# Designing a nanobody against a Mytilus reductase

A lysine sits one helical turn from a tyrosine, in a binding site otherwise built largely from loops. The target is 3-oxoacyl-[acyl-carrier protein] reductase from Mytilus, and the binder is a 124-residue nanobody. All structures and binding effects here come from computed models of the complex, not from measurement.

Target: MSSFREKVYLLTGASSGIGEATAIKLAEHGATLFLVALEEDKLQIVQQKCIEKGLVEEKIGYCSGDLSQSAFREEIVKNLIQKFGRLDILADIAGYVMFTNVSETKEEDYDRFVNVNQKAKFFLAQLCLPYLKETKGNIIYMSSIRSTIPKPDTVVYCMAKVAIDMLTKCLAKELGPHGVRVNAINPGFIDNTNILRNSDWKATDEEEKKHAEKAAKIAHLKRAGKPEDVVSLLLFLASDEASYITGNINYIDGGSHLYP

Starting nanobody: QVQLQESGGGLVQAGGSLRLSCTVSGRTLRPIASGWFRQAAGKGREFVAAMDGWFDNTYHTDSVKGRFTISKDSAKNTMYLQMNSLKPEDTAVYYCAHQLEREEGDYGLPFDNWGQGTQVTVSS

Co-folded model of the target and the binder:
């Protein structure tokens, strides 16, 4: 593996889930981190966890706000460069899902969804390009198997993930001549083992077995994915060992996109 | 604006049954997850039951398993808690809650919308 200690990472969606797990794993490797999420208090918690893994405070910063706002996207890049002077990897994980269908989805919900899950990724990358070209860095987008496999009541999410897959390909062609790689990660079913945050409730052995049986029906590897599976792929794609990989849509779903 | 309203509470004798309802007004989007919590006098709010519509799973705290059942009627946008074999220790204010949006890559159930509560009192 190439050295993570020399690299500056911009991570969106860093306050929970895969983004939080990525930040913590990179901190264990001594990477320099700039964390972005909506809520400052959640980012402060992740920052503290990274410091507990040995990352010195000078190698971690954060910015909280709404990625749909152009001024906030400008603030992110300004503050990152002011603090660290370079950018090597943009890991754009941020987004959200809500149930949508064609018959009932209101235009304002559609617009808000597209602004956060699709438009923001385009324009944040635009702001990062000068710096990524200087370092010959790379971009990693979080997509989903929903870009190819529909699910009821997720139409706008599916459409946004198709758009992200195409953005990945188009941007890889544009940036390849500059030595900048662009790839997407498309997770499938990921195990939901911490169901109620800040609660002492735990699933019984019977509930865990039932969930495992459902996962075995979905994935050919006969298990659900774990956040660690996704984090490992992200770190590999960001590394110099992936130097010939660009424009790639990387399914990480235990084969579930292949059907039976 | 999403507003949740519980109904169906009241006084019942031990061994009896109640069905709580949670109705949604304002916003018409289906929640990704729904849940019931309760708070007894002088205690913190505790988890009772949840339904994860994305993965189609249901969950119940140990003390209510076999007695309480969470369910929904999607056509009416209504969630229910069927409470059977009630005990005095089930006495509490019961709250319904929804998760309307789930952050990308976050697989927990952080409920983000809460009702006002309905009193359930179980007499011995």
């Amino acid at each position: 593996m190439s050295s993570f200690r020399e690299k500056v990472y911009l991570l969106t969606g860093a306050s929970s889930g895969i983004g939080e797990a990525t930040a913590i794993k990179l901190a264990e490797h001594g990477a320099t981190l700039f964390l972005v999420a909506l809520e400052e208090d959640k980012l402060q918690i992740v920052q503290q966890k990274c410091i507990e893994k040995g990352l010195v405070e000078e190698k971690i910063g954060y910015c909280s706000g709404d990625l749909s706002q152009s001024a906030f996207r400008e603030e992110i890049v300004k503050n990152l460069i002011q603090k660290f002077g370079r950018l090597d990897i943009l890991a754009d994980i941020a987004g959200y899902v809500m149930f949508t269908n064609v018959s009932e989805t209101k235009e304002e919900d559609y617009d808000r969804f597209v602004n956060v899950n699709q438009k923001a990724k385009f324009f944040l990358a635009q702001l990062c390009l000068p710096y990524l070209k200087e370092t010959k860095g790379n971009i990693i987008y979080m997509s989903s198997i929903r870009s190819t496999i529909p699910k009821p009541d997720t139409v706008v999410y599916c459409m946004a993930k198709v758009a992200i897959d195409m953005l990945t390909k188009c941007l890889a062609k544009e940036l390849g001549p500059h030595g900048v790689r662009v790839n997407a990660i498309n997770p499938g079913f990921i195990d939901n083992t911490n169901i109620l945050r800040n609660s002492d409730w735990k699933a019984t052995d019977e509930e865990e077995k039932k969930h495992a049986e459902k996962a075995a029906k979905i994935a050919h590897l006969k298990r659900a994915g774990k956040p660690e599976d996704v984090v490992s792929l992200l770190l590999f794609l960001a590394s110099d060992e992936a130097s010939y990989i660009t424009g790639n849509i990387n399914y990480i779903d235990g084969g579930s996109h292949l059907y039976p | 604006q999403v507003q949740l309203q519980e109904s169906g509470g009241g006084l019942v004798q031990a061994g009896g049954s109640l069905r709580l309802s949670c109705t949604v007004s304002g916003r018409t989007l289906r929640p990704i997850a729904s849940g019931w919590f309760r708070q007894a006098a002088g205690k913190g709010r505790e988890f009772v039951a949840a339904m994860d519509g994305w993965f189609d799973n249901t969950y119940h705290t140990d003390s209510v398993k076999g007695r309480f059942t969470i369910s929904k009627d999607s056509a009416k946008n209504t969630m229910y808690l069927q409470m059977n074999s009630l005990k005095p220790e089930d006495t509490a204010v019961y709250y319904c809650a929804h998760q309307l949006e789930r952050e990308e890559g976050d697989y927990g159930l952080p409920f983000d919308n809460w009702g006002q509560g309905t009193q359930v009192t179980v007499s011995s």

Numbering runs sequentially along each chain, without an antibody scheme. Changed residues belong to the nanobody, and the partners they touch belong to the target. Each design is compared with the reference, the best design so far.

## R102→M

R102 in CDR3 bonds backbone to backbone with the target's V97. What does methionine do here?

The change is predicted to be neutral and is not kept. The bond survives, as expected for a main-chain contact.

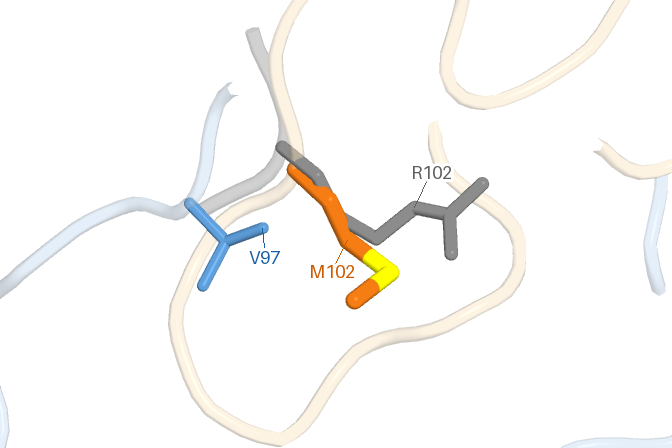
R102→M beside V97, with the old side chain gray, the new one orange and the target's residues blue. Dashes in these pictures mark polar contacts in a single prediction; a bond that most other predictions lack is treated as absent in the text.

## N57→S / P110→E

N57 in CDR2 hydrogen-bonds to H211 and K214, while P110 in CDR3 only grazes R197. How do serine and glutamate compare?

Predicted affinity is higher, and this becomes the reference. S57 bonds to H211, while E110 lies against R197 and forms a salt bridge with K42. An acid plausibly suits these basic neighbors, though either change could be responsible.

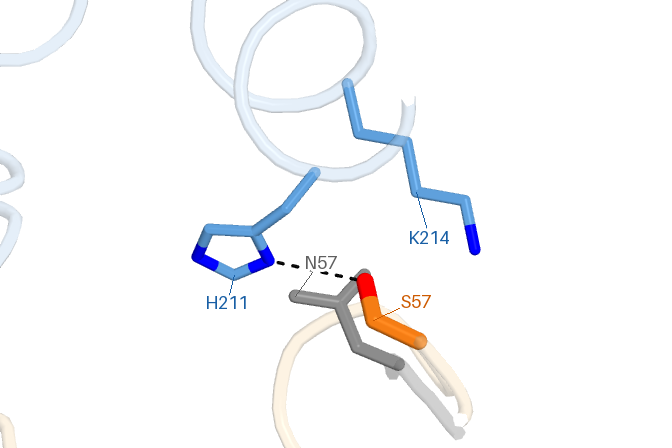
N57→S with the target's H211 and K214.

## I32→M / G53→N / F55→Y

I32 in CDR1 rests on F99, which G53 in CDR2 hardly reaches. F55 lies against F189, H211, K214 and I218. What follows from enlarging all three?

The trio is predicted to strengthen binding and is carried forward. M32 spans V97, M98 and F99, and N53 also meets F99, while Y55 retains only F189 and H211. Fuller coverage of the hydrophobic loop around F99 may explain the gain.

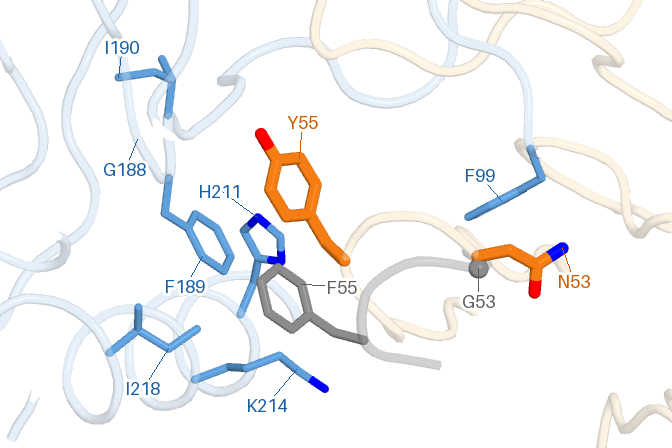
F55→Y and G53→N near the target's F99, F189, H211 and K214.

## L29→Q / E101→V / G105→D

L29 in CDR1 touches T100 and N101. In CDR3, E101 rests on Y96 and G105 shares a backbone bond with I18. How does this set fare?

It is predicted to bind far worse and is dropped. Q29 bonds to the F99 backbone and V101 touches Y96 and M98, but D105 loses the bond to I18, and the nanobody's Y107 slips off I18. Crowding at 105 is one possible cause.

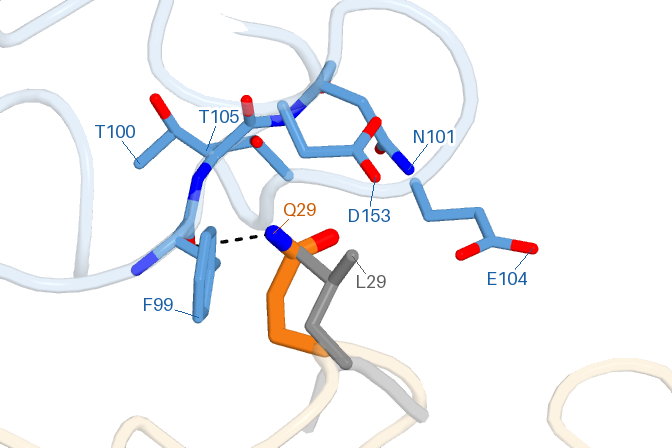
L29→Q near the target's F99, T100 and N101.

## G108→S / E110→K

G108 in CDR3 skims I195 and R197, and E110 pairs with K42. What do an added serine and a reversed charge bring?

Predicted affinity is about the same, so the reference stays. S108 makes only glancing contacts, and K110 still lies on R197 without the K42 salt bridge. That bridge appears dispensable, at least in this combination.

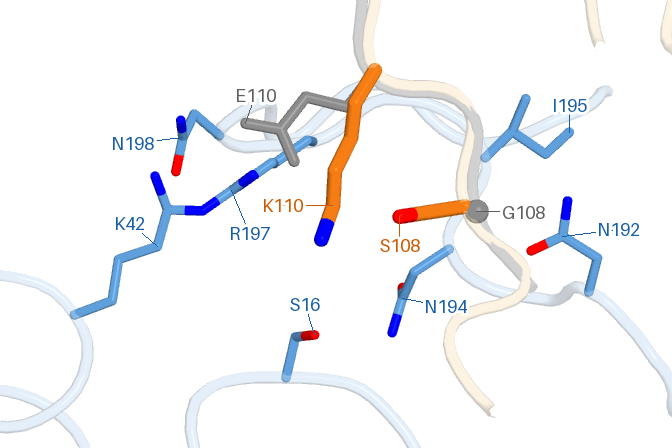
E110→K and G108→S near the target's K42, I195 and R197.

## Y59→R

Y59 in CDR2 lies against I195 and W201. How does arginine compare?

It is predicted to be neutral and is not adopted. R59 keeps W201 and hydrogen-bonds to N192 and the I195 backbone, perhaps offsetting the lost aromatic packing.

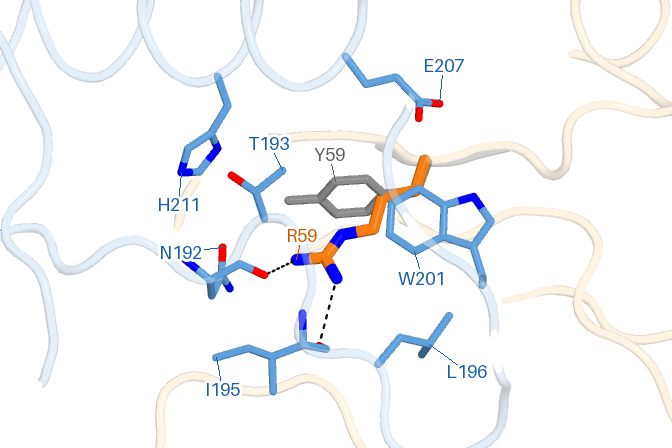
Y59→R among the target's N192, I195 and W201.

## L100→E / E104→I

In CDR3, L100 brushes V97 and M98. E104 contacts G95 and M142, hydrogen-bonds to Y157 and forms a salt bridge with K161. What happens when one gains a charge and the other loses it?

The pair is predicted to impair binding severely and is discarded. No reliable complex emerges to inspect. Isoleucine cannot pair with Y157 or K161 as glutamate does, but E100 may also contribute.

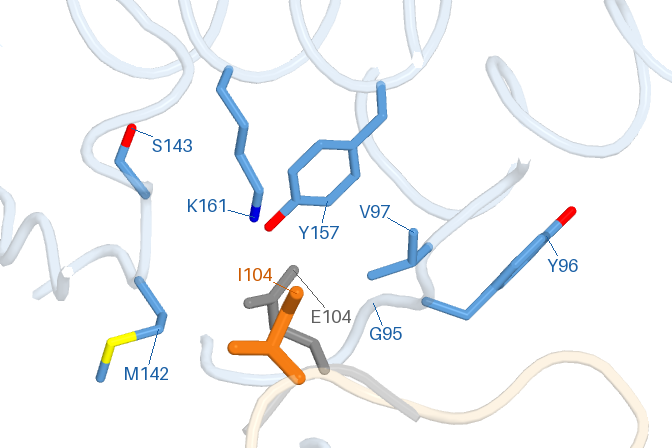
E104→I with the target's G95, Y157 and K161.

## E101→V / Y107→A / G108→P

E101 touches Y96, Y107 rests on I18 and I190, and G108 skims I195 and R197. How does CDR3 respond?

Predicted affinity is far lower, and the reference stands. The model finds no convincing placement for the nanobody. Removing the ring and stiffening the loop could both hurt, as could the valine.

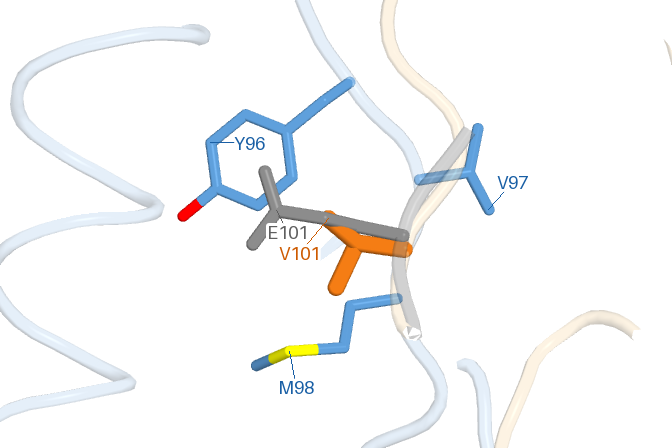
E101→V near the target's Y96, V97 and M98, with the variant overlaid on the reference pose.

## E104→L

E104 has Y157 and K161 as its polar partners. What does leucine do on its own?

This single change is predicted to be strongly deleterious and is rejected. L104 keeps the backbone bond to G95 and touches Y157 and K161, but the side-chain hydrogen bond and salt bridge vanish. The pocket apparently needs a carboxylate, which also fits the result with isoleucine.

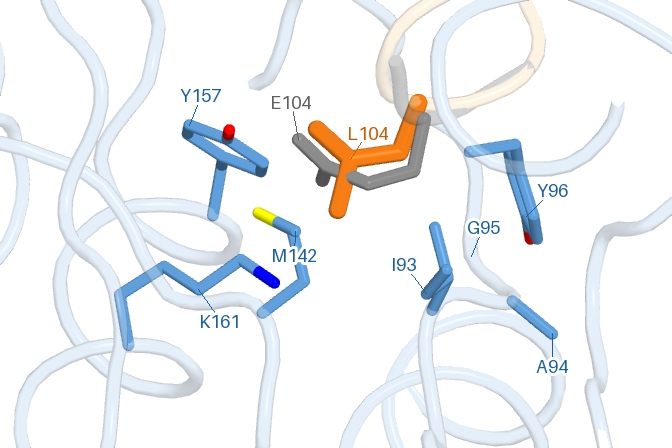
E104→L with the target's G95, Y157 and K161.

## Y55→D

Y55 in CDR2 lies on F189 and H211. What comes of replacing the ring with a short acid?

The design is predicted to bind better and becomes the reference. D55 still touches F189 and gains a backbone hydrogen bond to K214, while the nanobody's S57 also bonds to K214. A small acid may sit more comfortably near this lysine, although no salt bridge appears.

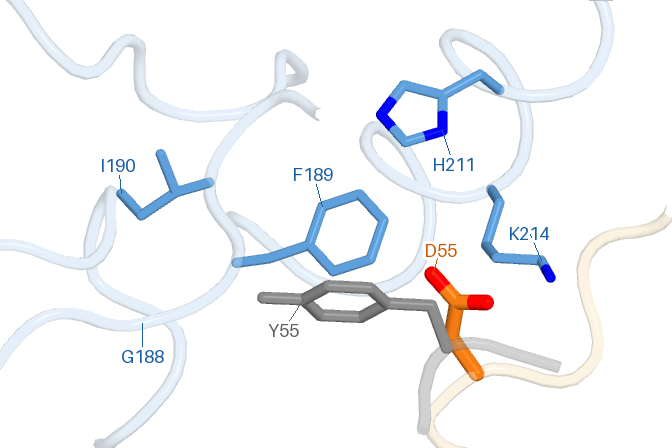
Y55→D near the target's F189, H211 and K214.

## D55→Q / E110→R

D55 contacts F189 and K214, and E110 contacts K42 and R197. What is the effect of replacing both acids?

The pair is predicted to weaken binding and is set aside. Q55 keeps its partners and adds a bond to the I190 backbone, while R110 brings positive charge near K42 and R197. Repulsion is plausible, but lysine was tolerated at 110, so charge there is an incomplete explanation.

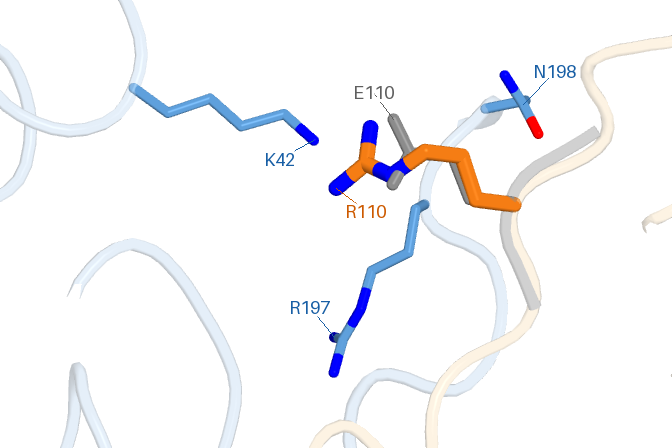
E110→R beside the target's K42 and R197.

## D55→Y / G108→A

D55 meets F189 and K214, while G108 lightly brushes N192, I195 and R197. How do tyrosine and alanine fare together?

Predicted affinity is much lower, and neither is kept. Y55 loses the K214 bond, A108 presses on I195 and R197, and CDR1 loses contacts around F99. Undoing the previous gain probably explains part of the drop. Alanine may add to it, though the earlier tolerance of serine argues against simple crowding.

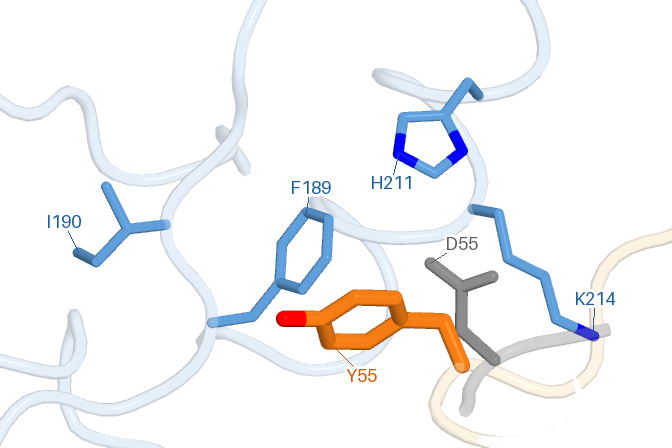
D55→Y near the target's F189, H211 and K214.

## Y59→D / G105→L / D106→Y

Y59 rests on I195 and W201, and G105 bonds to the I18 backbone. D106 hydrogen-bonds to S16 and pairs with R197. What does this combination do?

It is predicted to weaken binding greatly and is dropped. Without a dependable model of the complex, the cause is uncertain. Two bulky side chains may not fit beside the target's S16 to I18, and D59 gives up a large packing surface.

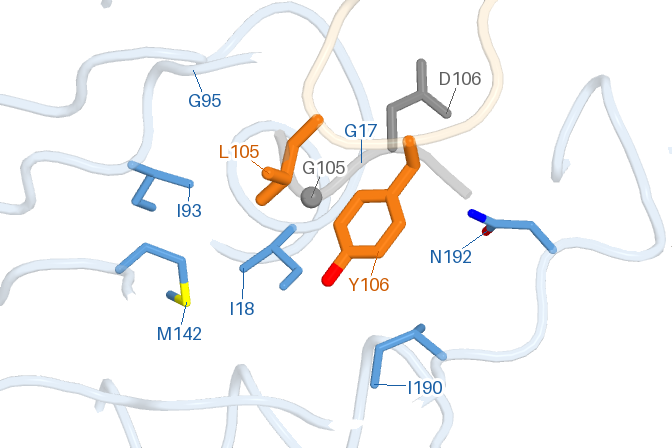
D106→Y and G105→L near the target's G17, I18 and I190.

## N53→F / E104→P / Y107→Q

N53 touches F99, E104 engages G95, Y157 and K161, and Y107 lies on I18, I190 and N192. How do the replacements compare?

The design is predicted to bind much worse, leaving the reference in place. F53 still meets F99, but P104 loses glutamate's polar bonds and Q107 touches F189 in place of the tyrosine's partners. Given the leucine result, position 104 is the leading suspect.

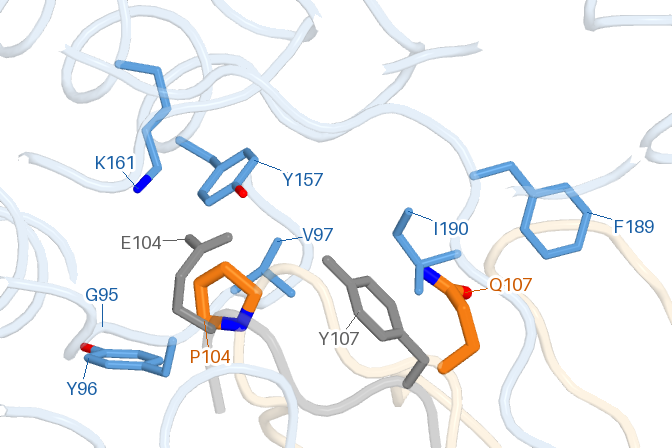
E104→P and Y107→Q near the target's G95, Y157, K161 and F189.

## S57→A

S57 in CDR2 hydrogen-bonds to K214. What happens without its hydroxyl?

Predicted affinity hardly moves, and serine stays. A57 only grazes H211 and K214, while the nanobody's D55 gains a bond to H211, which may compensate.

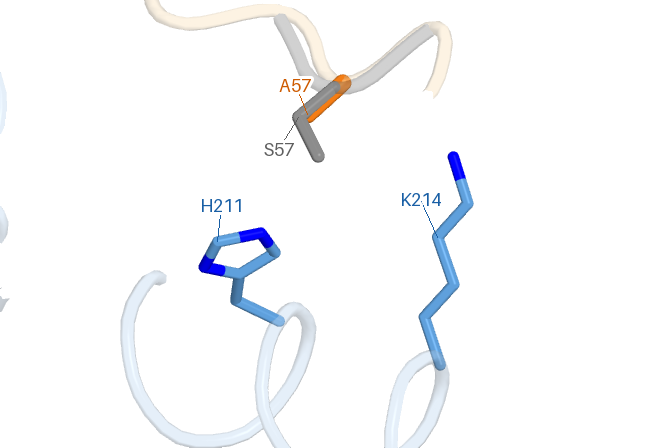
S57→A beside the target's H211 and K214.

## M32→Y / W54→F / E110→R

M32 covers V97 to F99, and E110 pairs with K42. W54 in CDR2 reaches V97, F99, R146, K151 and T154. What do different aromatics and an arginine bring?

Together they are predicted to be highly deleterious and are not retained. Y32 loses M98, F54 keeps only F99 and K151, and R110 again faces positive charges. Reduced packing around F99 probably contributes, but no change is tested separately.

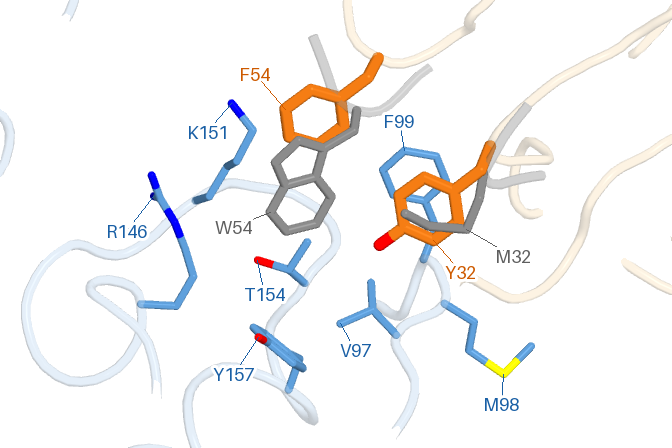
W54→F and M32→Y near the target's V97, F99, K151 and T154.

## R102→K

R102 bonds through its backbone to V97. How does lysine compare?

The swap is predicted to be neutral and is not kept. The bond persists, as with methionine, suggesting that the side chain matters little.

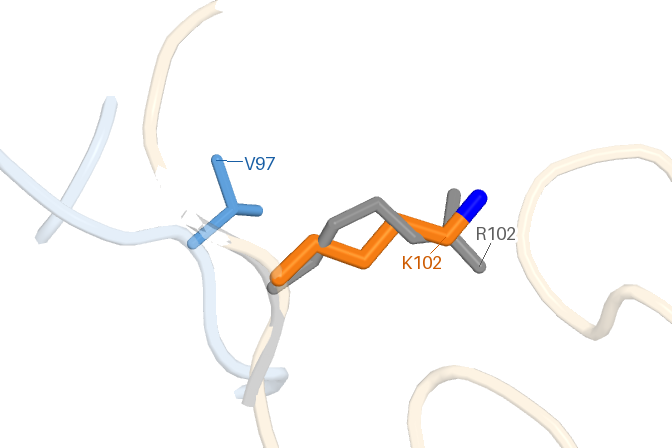
R102→K beside the target's V97.

## The resulting nanobody

The best design carries I32→M / G53→N / F55→D / N57→S / P110→E. It is predicted to bind far better than the start, with a confidently modelled interface.

Final nanobody: QVQLQESGGGLVQAGGSLRLSCTVSGRTLRPMASGWFRQAAGKGREFVAAMDNWDDSTYHTDSVKGRFTISKDSAKNTMYLQMNSLKPEDTAVYYCAHQLEREEGDYGLEFDNWGQGTQVTVSS

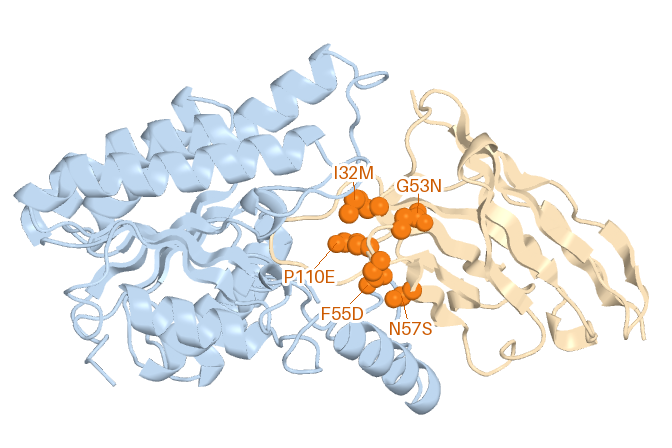
The whole final complex, with the target pale blue, the nanobody pale orange and side chains that differ from the start as orange spheres.

## What this target wants

The predictions most clearly favor glutamate at nanobody position 104, facing the target's Y157 and K161. They also favor keeping the neighboring G105, D106 and Y107 against the target's S16 to I18, I190 and R197, although these were changed only in groups.

Around the target's F99, the favored arrangement is a flexible hydrophobic M32, with N53 and the broad ring of W54. Near the target's K214, aspartate at 55 is preferred to tyrosine. Glutamate suits 110, though its salt bridge seems optional. There is latitude at 57 (serine or alanine), 59 (tyrosine or arginine) and 102 (arginine, lysine or methionine).

Above all, the predictions argue against a nonpolar residue at 104. More tentatively, they disfavor enlarging G105, losing the ring at 107, shrinking W54 and placing arginine at 110.